Antibody Fv designs against a bacterial recombinase family protein

The target is a bacterial recombinase family protein with this sequence: MADTKSSRVIGYACEDEEIALQVDALRNEGVSIIYMEKNDDLDLRPELDRCLASLTDGDTLIVYGIDRIAKSVRDFITVAVMASGLGASIRSLTQPVDTSGPAGALLVKVLKEVVALEERTLNGPLTERAVS

The starting Fv, numbered sequentially along each chain, is: VH: DVQLQESGPSLVKPSQTLSLTCSVTGDSILVNPWSWIRKFPGNRLEYMGYVRGDGAAYYNPSLKSRISITRDTSKNQYYLDLNSVTTEDTATYYCANFAGDYWGQGTLVTVSA VL: DIVLTQSPATLSVTPGNSVSLSCRASQSIGEELHWYQQKSHESPRLLIKFASTLLSGIPSRFSGSGSGTDFTLSINSVETEDFGMYFCQQFKQMPLTFGGGTKLEIK

Here is the predicted structure of the unmutated complex.
Amino acid sequence: MADTKSSRVIGYACEDEEIALQVDALRNEGVSIIYMEKNDDLDLRPELDRCLASLTDGDTLIVYGIDRIAKSVRDFITVAVMASGLGASIRSLTQPVDTSGPAGALLVKVLKEVVALEERTLNGPLTERAVS
Amino acid sequence: DVQLQESGPSLVKPSQTLSLTCSVTGDSILVNPWSWIRKFPGNRLEYMGYVRGDGAAYYNPSLKSRISITRDTSKNQYYLDLNSVTTEDTATYYCANFAGDYWGQGTLVTVSA
Amino acid sequence: DIVLTQSPATLSVTPGNSVSLSCRASQSIGEELHWYQQKSHESPRLLIKFASTLLSGIPSRFSGSGSGTDFTLSINSVETEDFGMYFCQQFKQMPLTFGGGTKLEIK
């Protein structure tokens, strides 16, 4: 498949008080690009969205910690499922989290089923509309 | 596989709200961001914005005061609302995933008195 | 916003010949440029992502090159099914923007 000829190692970082630590750690991993979220607007993360959309089969997305890519368990599951669906994996530098390989693929499959279960149990008889 | 289909009115009067629906099959809208793009007469394309599965949305600053992109995860649909339209909003409107590898067929919307 | 300038606006070619289409960005976008094809009465179709990565199912006669500000889409031995519009799109920064297009037509 032509679109896998250059598997990449990609970084995602949040501009916070630990930005220098994040960037240094990501550089030491040899990332080809770092997507950097400015002023961490917790509701809208366009750089993360751009980063996830850039993923292709064989890519590895590295973060300093999972708290830099997710604000909740549900948020992390969503990101992990999206990356896996594109053939990519996620790895954290400060936790033993890595979605690559057979164990990682199984983990993501299980997480997808947990999201589906949670969705059924949280969507009661009437779905409330989110209005900001 | 993944299919997107736009639906909505083909004619809208000036000052009204243009409302379109994109129905997605073959994938859940919970996972990927979903976009609206329009093509004006003369082949100019404009990226309008996207919505994430959790409801967060990005809007092109050129449209920010007039645009709303929302979704209904139970129907696997997402929506475009463009307020206060003028004849300059006449275009073919496309839904597409954010990465751009799946597009709907497009729907022509004419804004005319 | 990042402006993408495509040239030529129209390119007339006899099937079997090779062509190159140009896209120039108003500022460096690295390799974050995509190429789309749009035939009459069809929706856009992504051909190449990130300047040079050919999507699955796209004929190998298509290729892309370039980085920074200057990008090229090449079609070796144009076939009759290749006629239509070609657009470049930058994926470097929001809002995403498109070039004005190049029309590839039969000579």
């Amino acid at each position: 498949m032509a679109d896998t000829k250059s598997s990449r190692v990609i970084g995602y970082a949040c501009e916070d008080e630990e930005i220098a630590l994040q960037v240094d750690a990501l550089r030491n991993e040899g990332v080809s690009i770092i997507y950097m979220e400015k002023n961490d607007d917790l509701d809208l993360r366009p750089e993360l969205d751009r980063c996830l959309a850039s993923l292709t089969d064989g890519d590895t997305l590295i973060v300093y910690g999972i708290d830099r890519i997710a604000k909740s368990v549900r948020d992390f599951i969503t990101v992990a499922v999206m990356a896996s669906g594109l053939g990519a994996s996620i790895r954290s530098l400060t936790q033993p989290v890595d979605t690559s390989g057979p164990a990682g693929a199984l983990l993501v499959k299980v997480l997808k089923e947990v999201v589906a279960l949670e969705e059924r149990t949280l969507n009661g008889p009437l779905t409330e509309r989110a209005v900001s | 596989d993944v299919q997107l289909q736009e639906s909505g009115p083909s004619l809208v009067k000036p000052s009204q709200t243009l409302s379109l629906t994109c129905s997605v099959t073959g994938d859940s809208i919970l996972v990927n961001p979903w976009s609206w793009i329009r093509k004006f007469p003369g082949n100019r394309l404009e990226y309008m914005g996207y919505v994430r599965g959790d409801g967060a949305a990005y809007y092109n600053p050129s449209l920010k005061s007039r645009i709303s992109i929302t979704r209904d995860t139970s129907k696997n649909q997402y929506y475009l609302d463009l307020n206060s339209v003028t004849t300059e909003d006449t275009a073919t409107y496309y839904c597409a995933n954010f990465a751009g590898d799946y597009w709907g067929q497009g729907t022509l919307v004419t804004v005319s008195a | 916003d990042i402006v993408l300038t495509q040239s030529p606006a129209t390119l007339s070619v006899t099937p079997g010949n090779s062509v190159s289409l140009s896209c120039r960005a108003s500022q460096s976008i690295g390799e974050e440029l995509h190429w789309y094809q749009q035939k009459s009465h069809e929706s856009p179709r992504l051909l190449i992502k990130f300047a040079s990565t050919l999507l699955s199912g796209i004929p190998s006669r298509f290729s892309g090159s370039g980085s920074g500000t200057d990008f090229t889409l090449s079609i070796n031995s144009v076939e009759t099914e290749d006629f239509g519009m070609y657009f470049c799109q930058q994926f470097k920064q929001m809002p995403l923007t498109f070039g004005g297009g190049t029309k590839l037509e039969i000579k």

Nothing here is measured; every structure and effect on binding is a prediction.

Is predicted binding impaired by VH Y50R, which replaces a tyrosine in CDR-H2 that packs against target D49 and hydrogen-bonds to it? Yes, severely, so the starting Fv remains the working design. The candidate has no reliable pose. Arginine could in principle pair with aspartate, so the loss suggests that the tyrosine's ring and hydroxyl suit this spot better than a flexible charged chain.

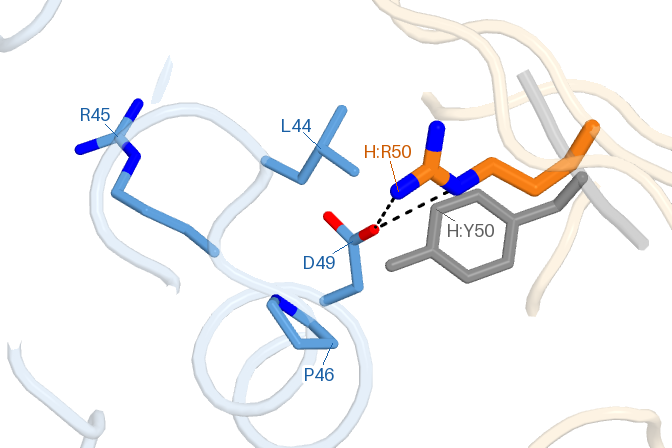
VH Y50R is shown beside target L44, R45, P46 and D49, with the old side chain gray, the new one orange and target residues blue. Only one of the repeated predictions is pictured each time, with dashes for its possible hydrogen bonds; some don't hold up in repeat predictions, and the text doesn't count them.

Does VH V31I + VH P33A + VL M94R leave predicted binding unchanged? In CDR-H1, V31 rests on target V81 and M82, and P33 on target D49 and M82; M94 in CDR-L3 grazes target P46. No, predicted binding goes down, and the candidate is dropped. No dependable pose emerges. Alanine may leave a gap, or arginine may be unwelcome near target R45 and R50, but the effects cannot be separated.

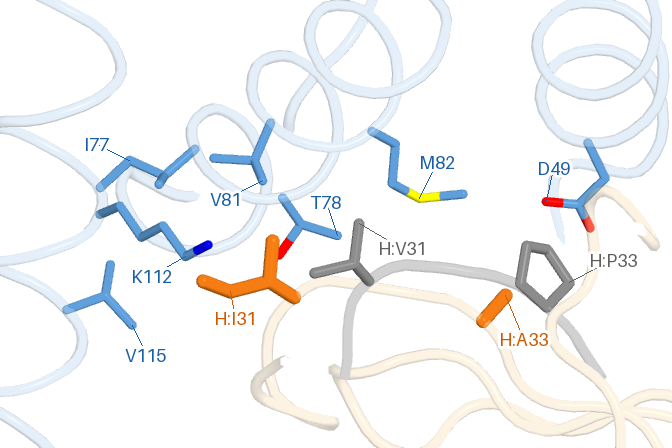
VH V31I and VH P33A are shown with target residues including D49, V81 and M82.

Would VH R52S + VH A56Q + VL S56I be predicted to bind less well than the working design? In CDR-H2, R52 lies against target D49, near the like charge of target R45, and A56 brushes target D43 and L44. In CDR-L2, S56 touches target M1. Yes, far weaker binding is predicted. The candidate cannot be placed with confidence. Removing a positive charge beside target D49 is a plausible cause, though either other change could contribute.

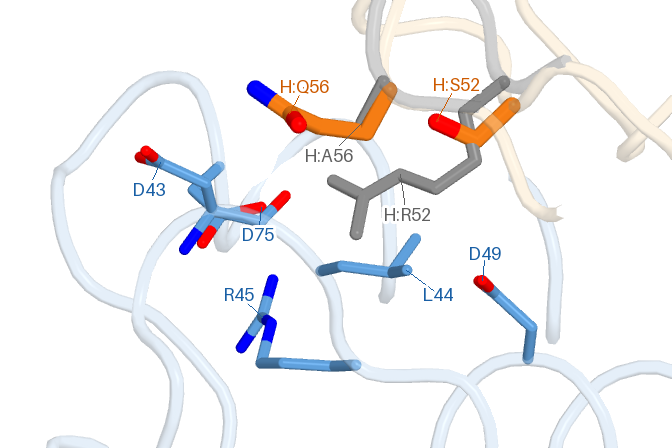
VH R52S and VH A56Q are laid onto the earlier pose beside target D43, L44, R45, D49 and D75.

With VH P33M replacing the proline against target D49 and M82, is the Fv predicted to bind more tightly? Yes, more tightly, and this becomes the working design. Methionine touches the same residues, but the pose shifts: framework VH R71 gains a salt bridge to target E119 while approaching target R74, and VH V31 leaves target M82. The longer, pliable side chain probably fills the space between the target's helices better.

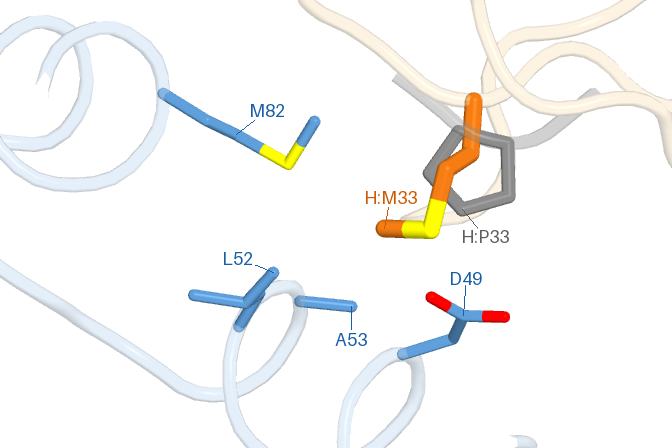
VH P33M is shown with target D49, L52, A53 and M82.

Is predicted binding impaired by VH F98S, which removes a CDR-H3 ring lying across target D49, R50 and A53? Yes, it is impaired, and the phenylalanine stays. Serine only skims target A53. The Fv settles differently, gaining contacts with target L55, T78 and L86, but VL F50 loses target S54 and VL F91 loses target A53. The gains apparently do not make up for the missing ring in this setting.

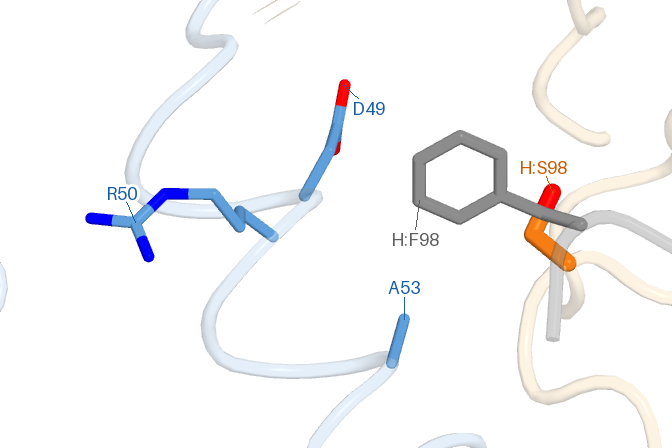
VH F98S is shown with target D49, R50 and A53.

Does VH L30H + VH A99V + VL K92E leave predicted binding unchanged? L30 in CDR-H1 leans on target E119, A99 in CDR-H3 just reaches target A53, and the backbone of K92 in CDR-L3 hydrogen-bonds to target R50. No, computed binding drops sharply, and none of these changes is kept. With no trustworthy pose, the cause is unclear. A backbone bond need not depend on its side chain, so even the charge reversal cannot be singled out.

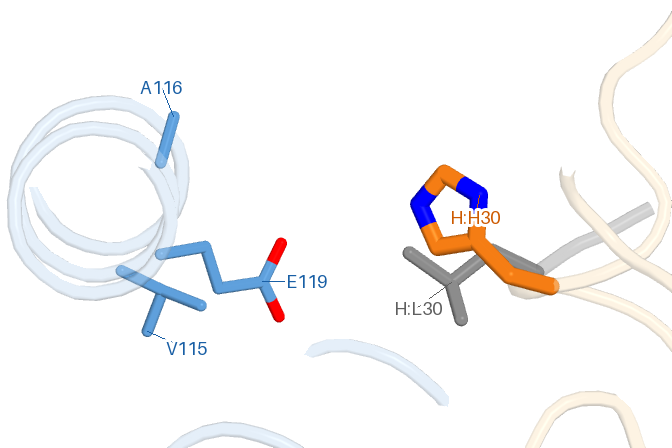
VH L30H is shown with target V115, A116 and E119.

Would weaker binding be predicted for VH Y50D + VH A57V + VL E32D? Y50 packs and hydrogen-bonds at target D49, A57 in CDR-H2 grazes target L44, and E32 in CDR-L1 forms a salt bridge with target R50. Yes, much weaker binding is predicted, and the pose is again uncertain. Aspartate at VH 50 would face another acid, while the shorter acid at VL 32 may not reach its partner. Neither effect is isolated, but both replacements of VH Y50 are consistent with a need for its ring and hydroxyl.

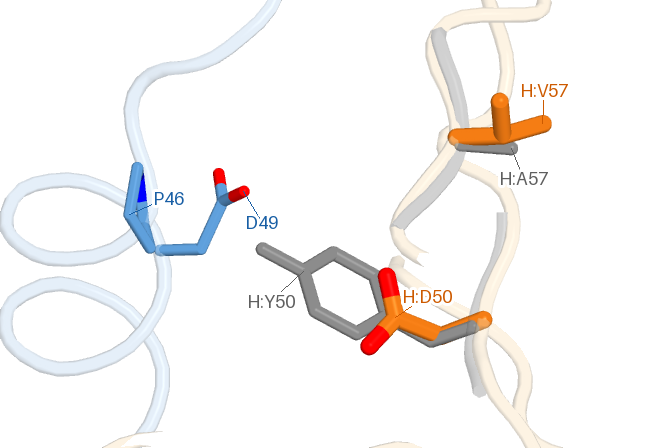
VH Y50D and VH A57V are laid onto the earlier pose near target P46 and D49.

In the working design, VH R52 forms salt bridges with target D49 and D75 and sits near target R45. Is the VH R52K candidate predicted to bind more tightly? No, about as tightly, and arginine is retained. Lysine keeps the bridge to target D49 and packs against it. The pose shifts, adding contacts with target A53 and losing the bridges to target D75 and from VH R71 to target E119. A positive charge at target D49 seems to be the part that matters.

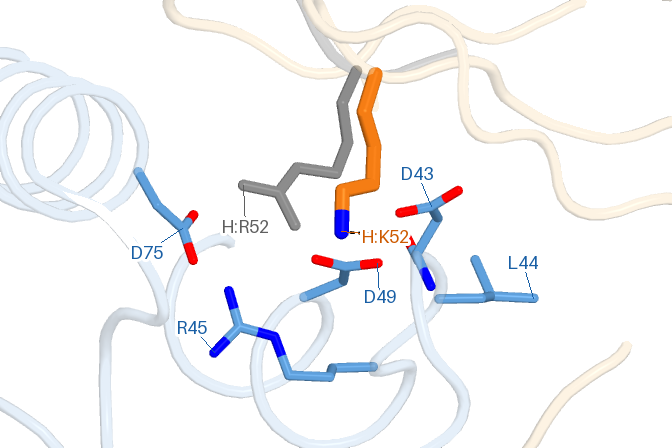
VH R52K is shown with target D43, L44, R45, D49 and D75.

Is predicted binding impaired by VL F50N, which replaces a CDR-L2 ring resting on target S54? Not at all; it is enhanced, and the change joins the working design. Asparagine hydrogen-bonds to the backbone of target S54. In the adjusted pose, VL E32 bonds to target Y35, VH V31 meets target T78, and VH A99 packs against target A53. A small amide probably suits the exposed backbone at this helix end better than a hydrophobic ring.

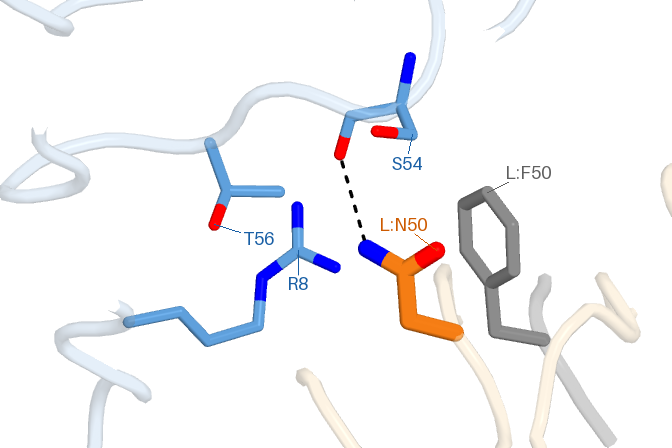
VL F50N is shown with target R8, S54 and T56.

Does VH L30I + VL N50F + VL F91Y leave predicted binding unchanged? L30 touches target E119, and N50 bonds to the backbone of target S54. F91 in CDR-L3 covers target R50 and A53, and its backbone bonds to that arginine. No, modelled binding falls steeply, so the working design stands. Isoleucine still touches target E119, but the phenylalanine gives up the hydrogen bond and the tyrosine loses target A53. Framework VL K49 also slips off target S54 and L55. Undoing the previous gain likely explains part of the fall, while the other changes' shares are unknown.

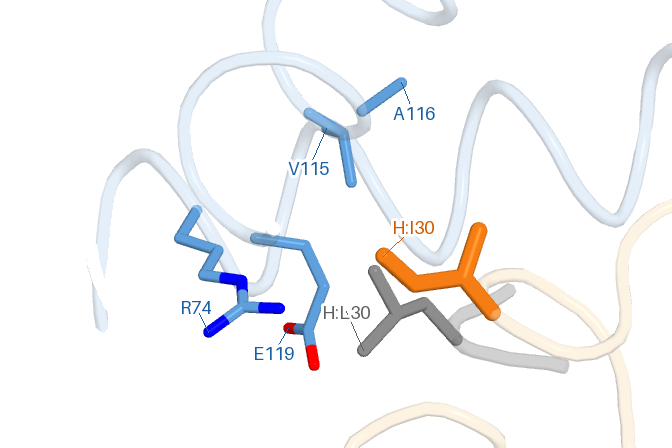
VH L30I is shown with target R74, V115, A116 and E119.

Would VH N32Y + VH F98S + VL L96F be predicted to bind less well? N32 in CDR-H1 hardly reaches target M82, F98 now rests on target D49 and A53, and L96 in CDR-L3 has no lasting target contact. No; better binding is predicted, and all three changes are carried forward. The tyrosine packs against target M82, the new phenylalanine against target R50, and the serine skims target A53. As the pose shifts, VH M33 also reaches target A53. Since VH F98S alone was unfavorable, the new rings may compensate for it or use the room it frees.

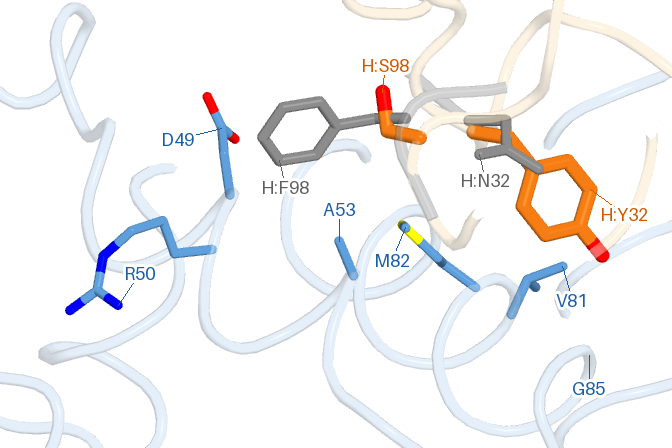
VH F98S and VH N32Y are shown with target D49, R50, A53, V81, M82 and G85.

Is tighter binding predicted for VL F96L, which turns the ring against target R50 back into leucine? No, the candidate is predicted to bind less tightly, and phenylalanine stays. Leucine makes no stable contact, and packing is also lost between VH M33 and target A53, VH R52 and target D49, and VL K49 and target T56. This single change shows that the ring contributes, probably by lying against the arginine and steadying the surrounding interface.

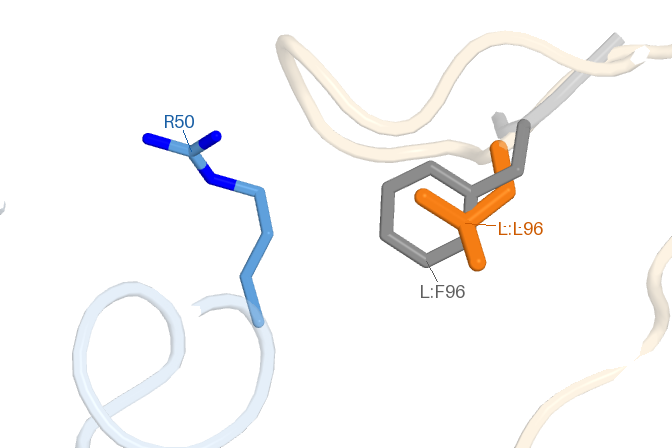
VL F96L is shown with target R50.

Is predicted binding impaired by VH I29L, at a CDR-H1 position with no persistent target contact? No, it is essentially preserved, and the working design keeps isoleucine. Leucine also stays clear of the target, which may explain why the similar side chain is tolerated. VH Y32 loses its packing on target M82 at no evident cost.

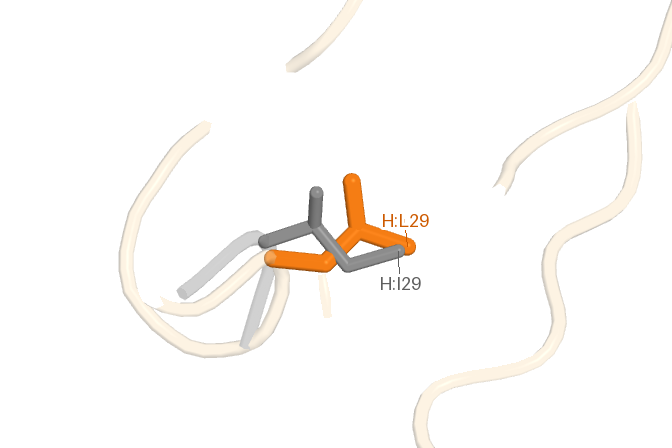
VH I29L is shown with no target residue close enough to draw.

Does VH D27Q, which replaces a CDR-H1 aspartate in a salt bridge with target K112, leave predicted binding unchanged? Yes, about unchanged, and the aspartate is kept. Glutamine makes no regular target contact. The bridge seems to add little, perhaps because water competes for it at the interface's edge.

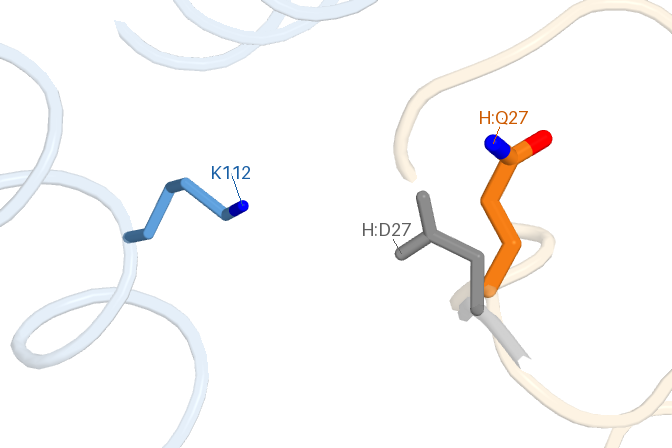
VH D27Q is shown with target K112.

The best design carries VH N32Y + VH P33M + VH F98S + VL F50N + VL L96F. It has a confidently modelled interface and is predicted to bind far better than the starting Fv.

Its sequence is: VH: DVQLQESGPSLVKPSQTLSLTCSVTGDSILVYMWSWIRKFPGNRLEYMGYVRGDGAAYYNPSLKSRISITRDTSKNQYYLDLNSVTTEDTATYYCANSAGDYWGQGTLVTVSA VL: DIVLTQSPATLSVTPGNSVSLSCRASQSIGEELHWYQQKSHESPRLLIKNASTLLSGIPSRFSGSGSGTDFTLSINSVETEDFGMYFCQQFKQMPFTFGGGTKLEIK

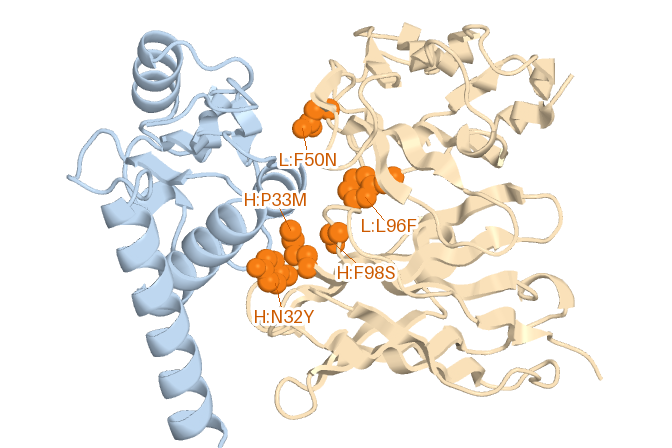
The final complex is shown with the target pale blue, the Fv pale orange and the side chains that differ from the start as orange spheres.

The predictions favor a binder centered on target D49, R50 and A53. At D49, they favor tyrosine at VH 50 and arginine or lysine at VH 52. Around R50, they favor a ring at VL 96, alongside the retained VL F91 and the salt bridge from VL E32. Methionine at VH 33 spans target D49, A53 and M82, with VH V31 and VH Y32 covering the nearby hydrophobic surface at target V81 and M82. The target backbone from A53 to L55 suits hydrogen-bonding side chains, namely VL N50 and VL K49. VH 27 and VH 29 tolerate the mild changes tried.

The predictions argue against a charged residue at VH 50, phenylalanine at VL 50, and shrinking VH F98 without adding bulk elsewhere. Removing the positive charge at VH 52 also looks risky, though it was tried only alongside other changes.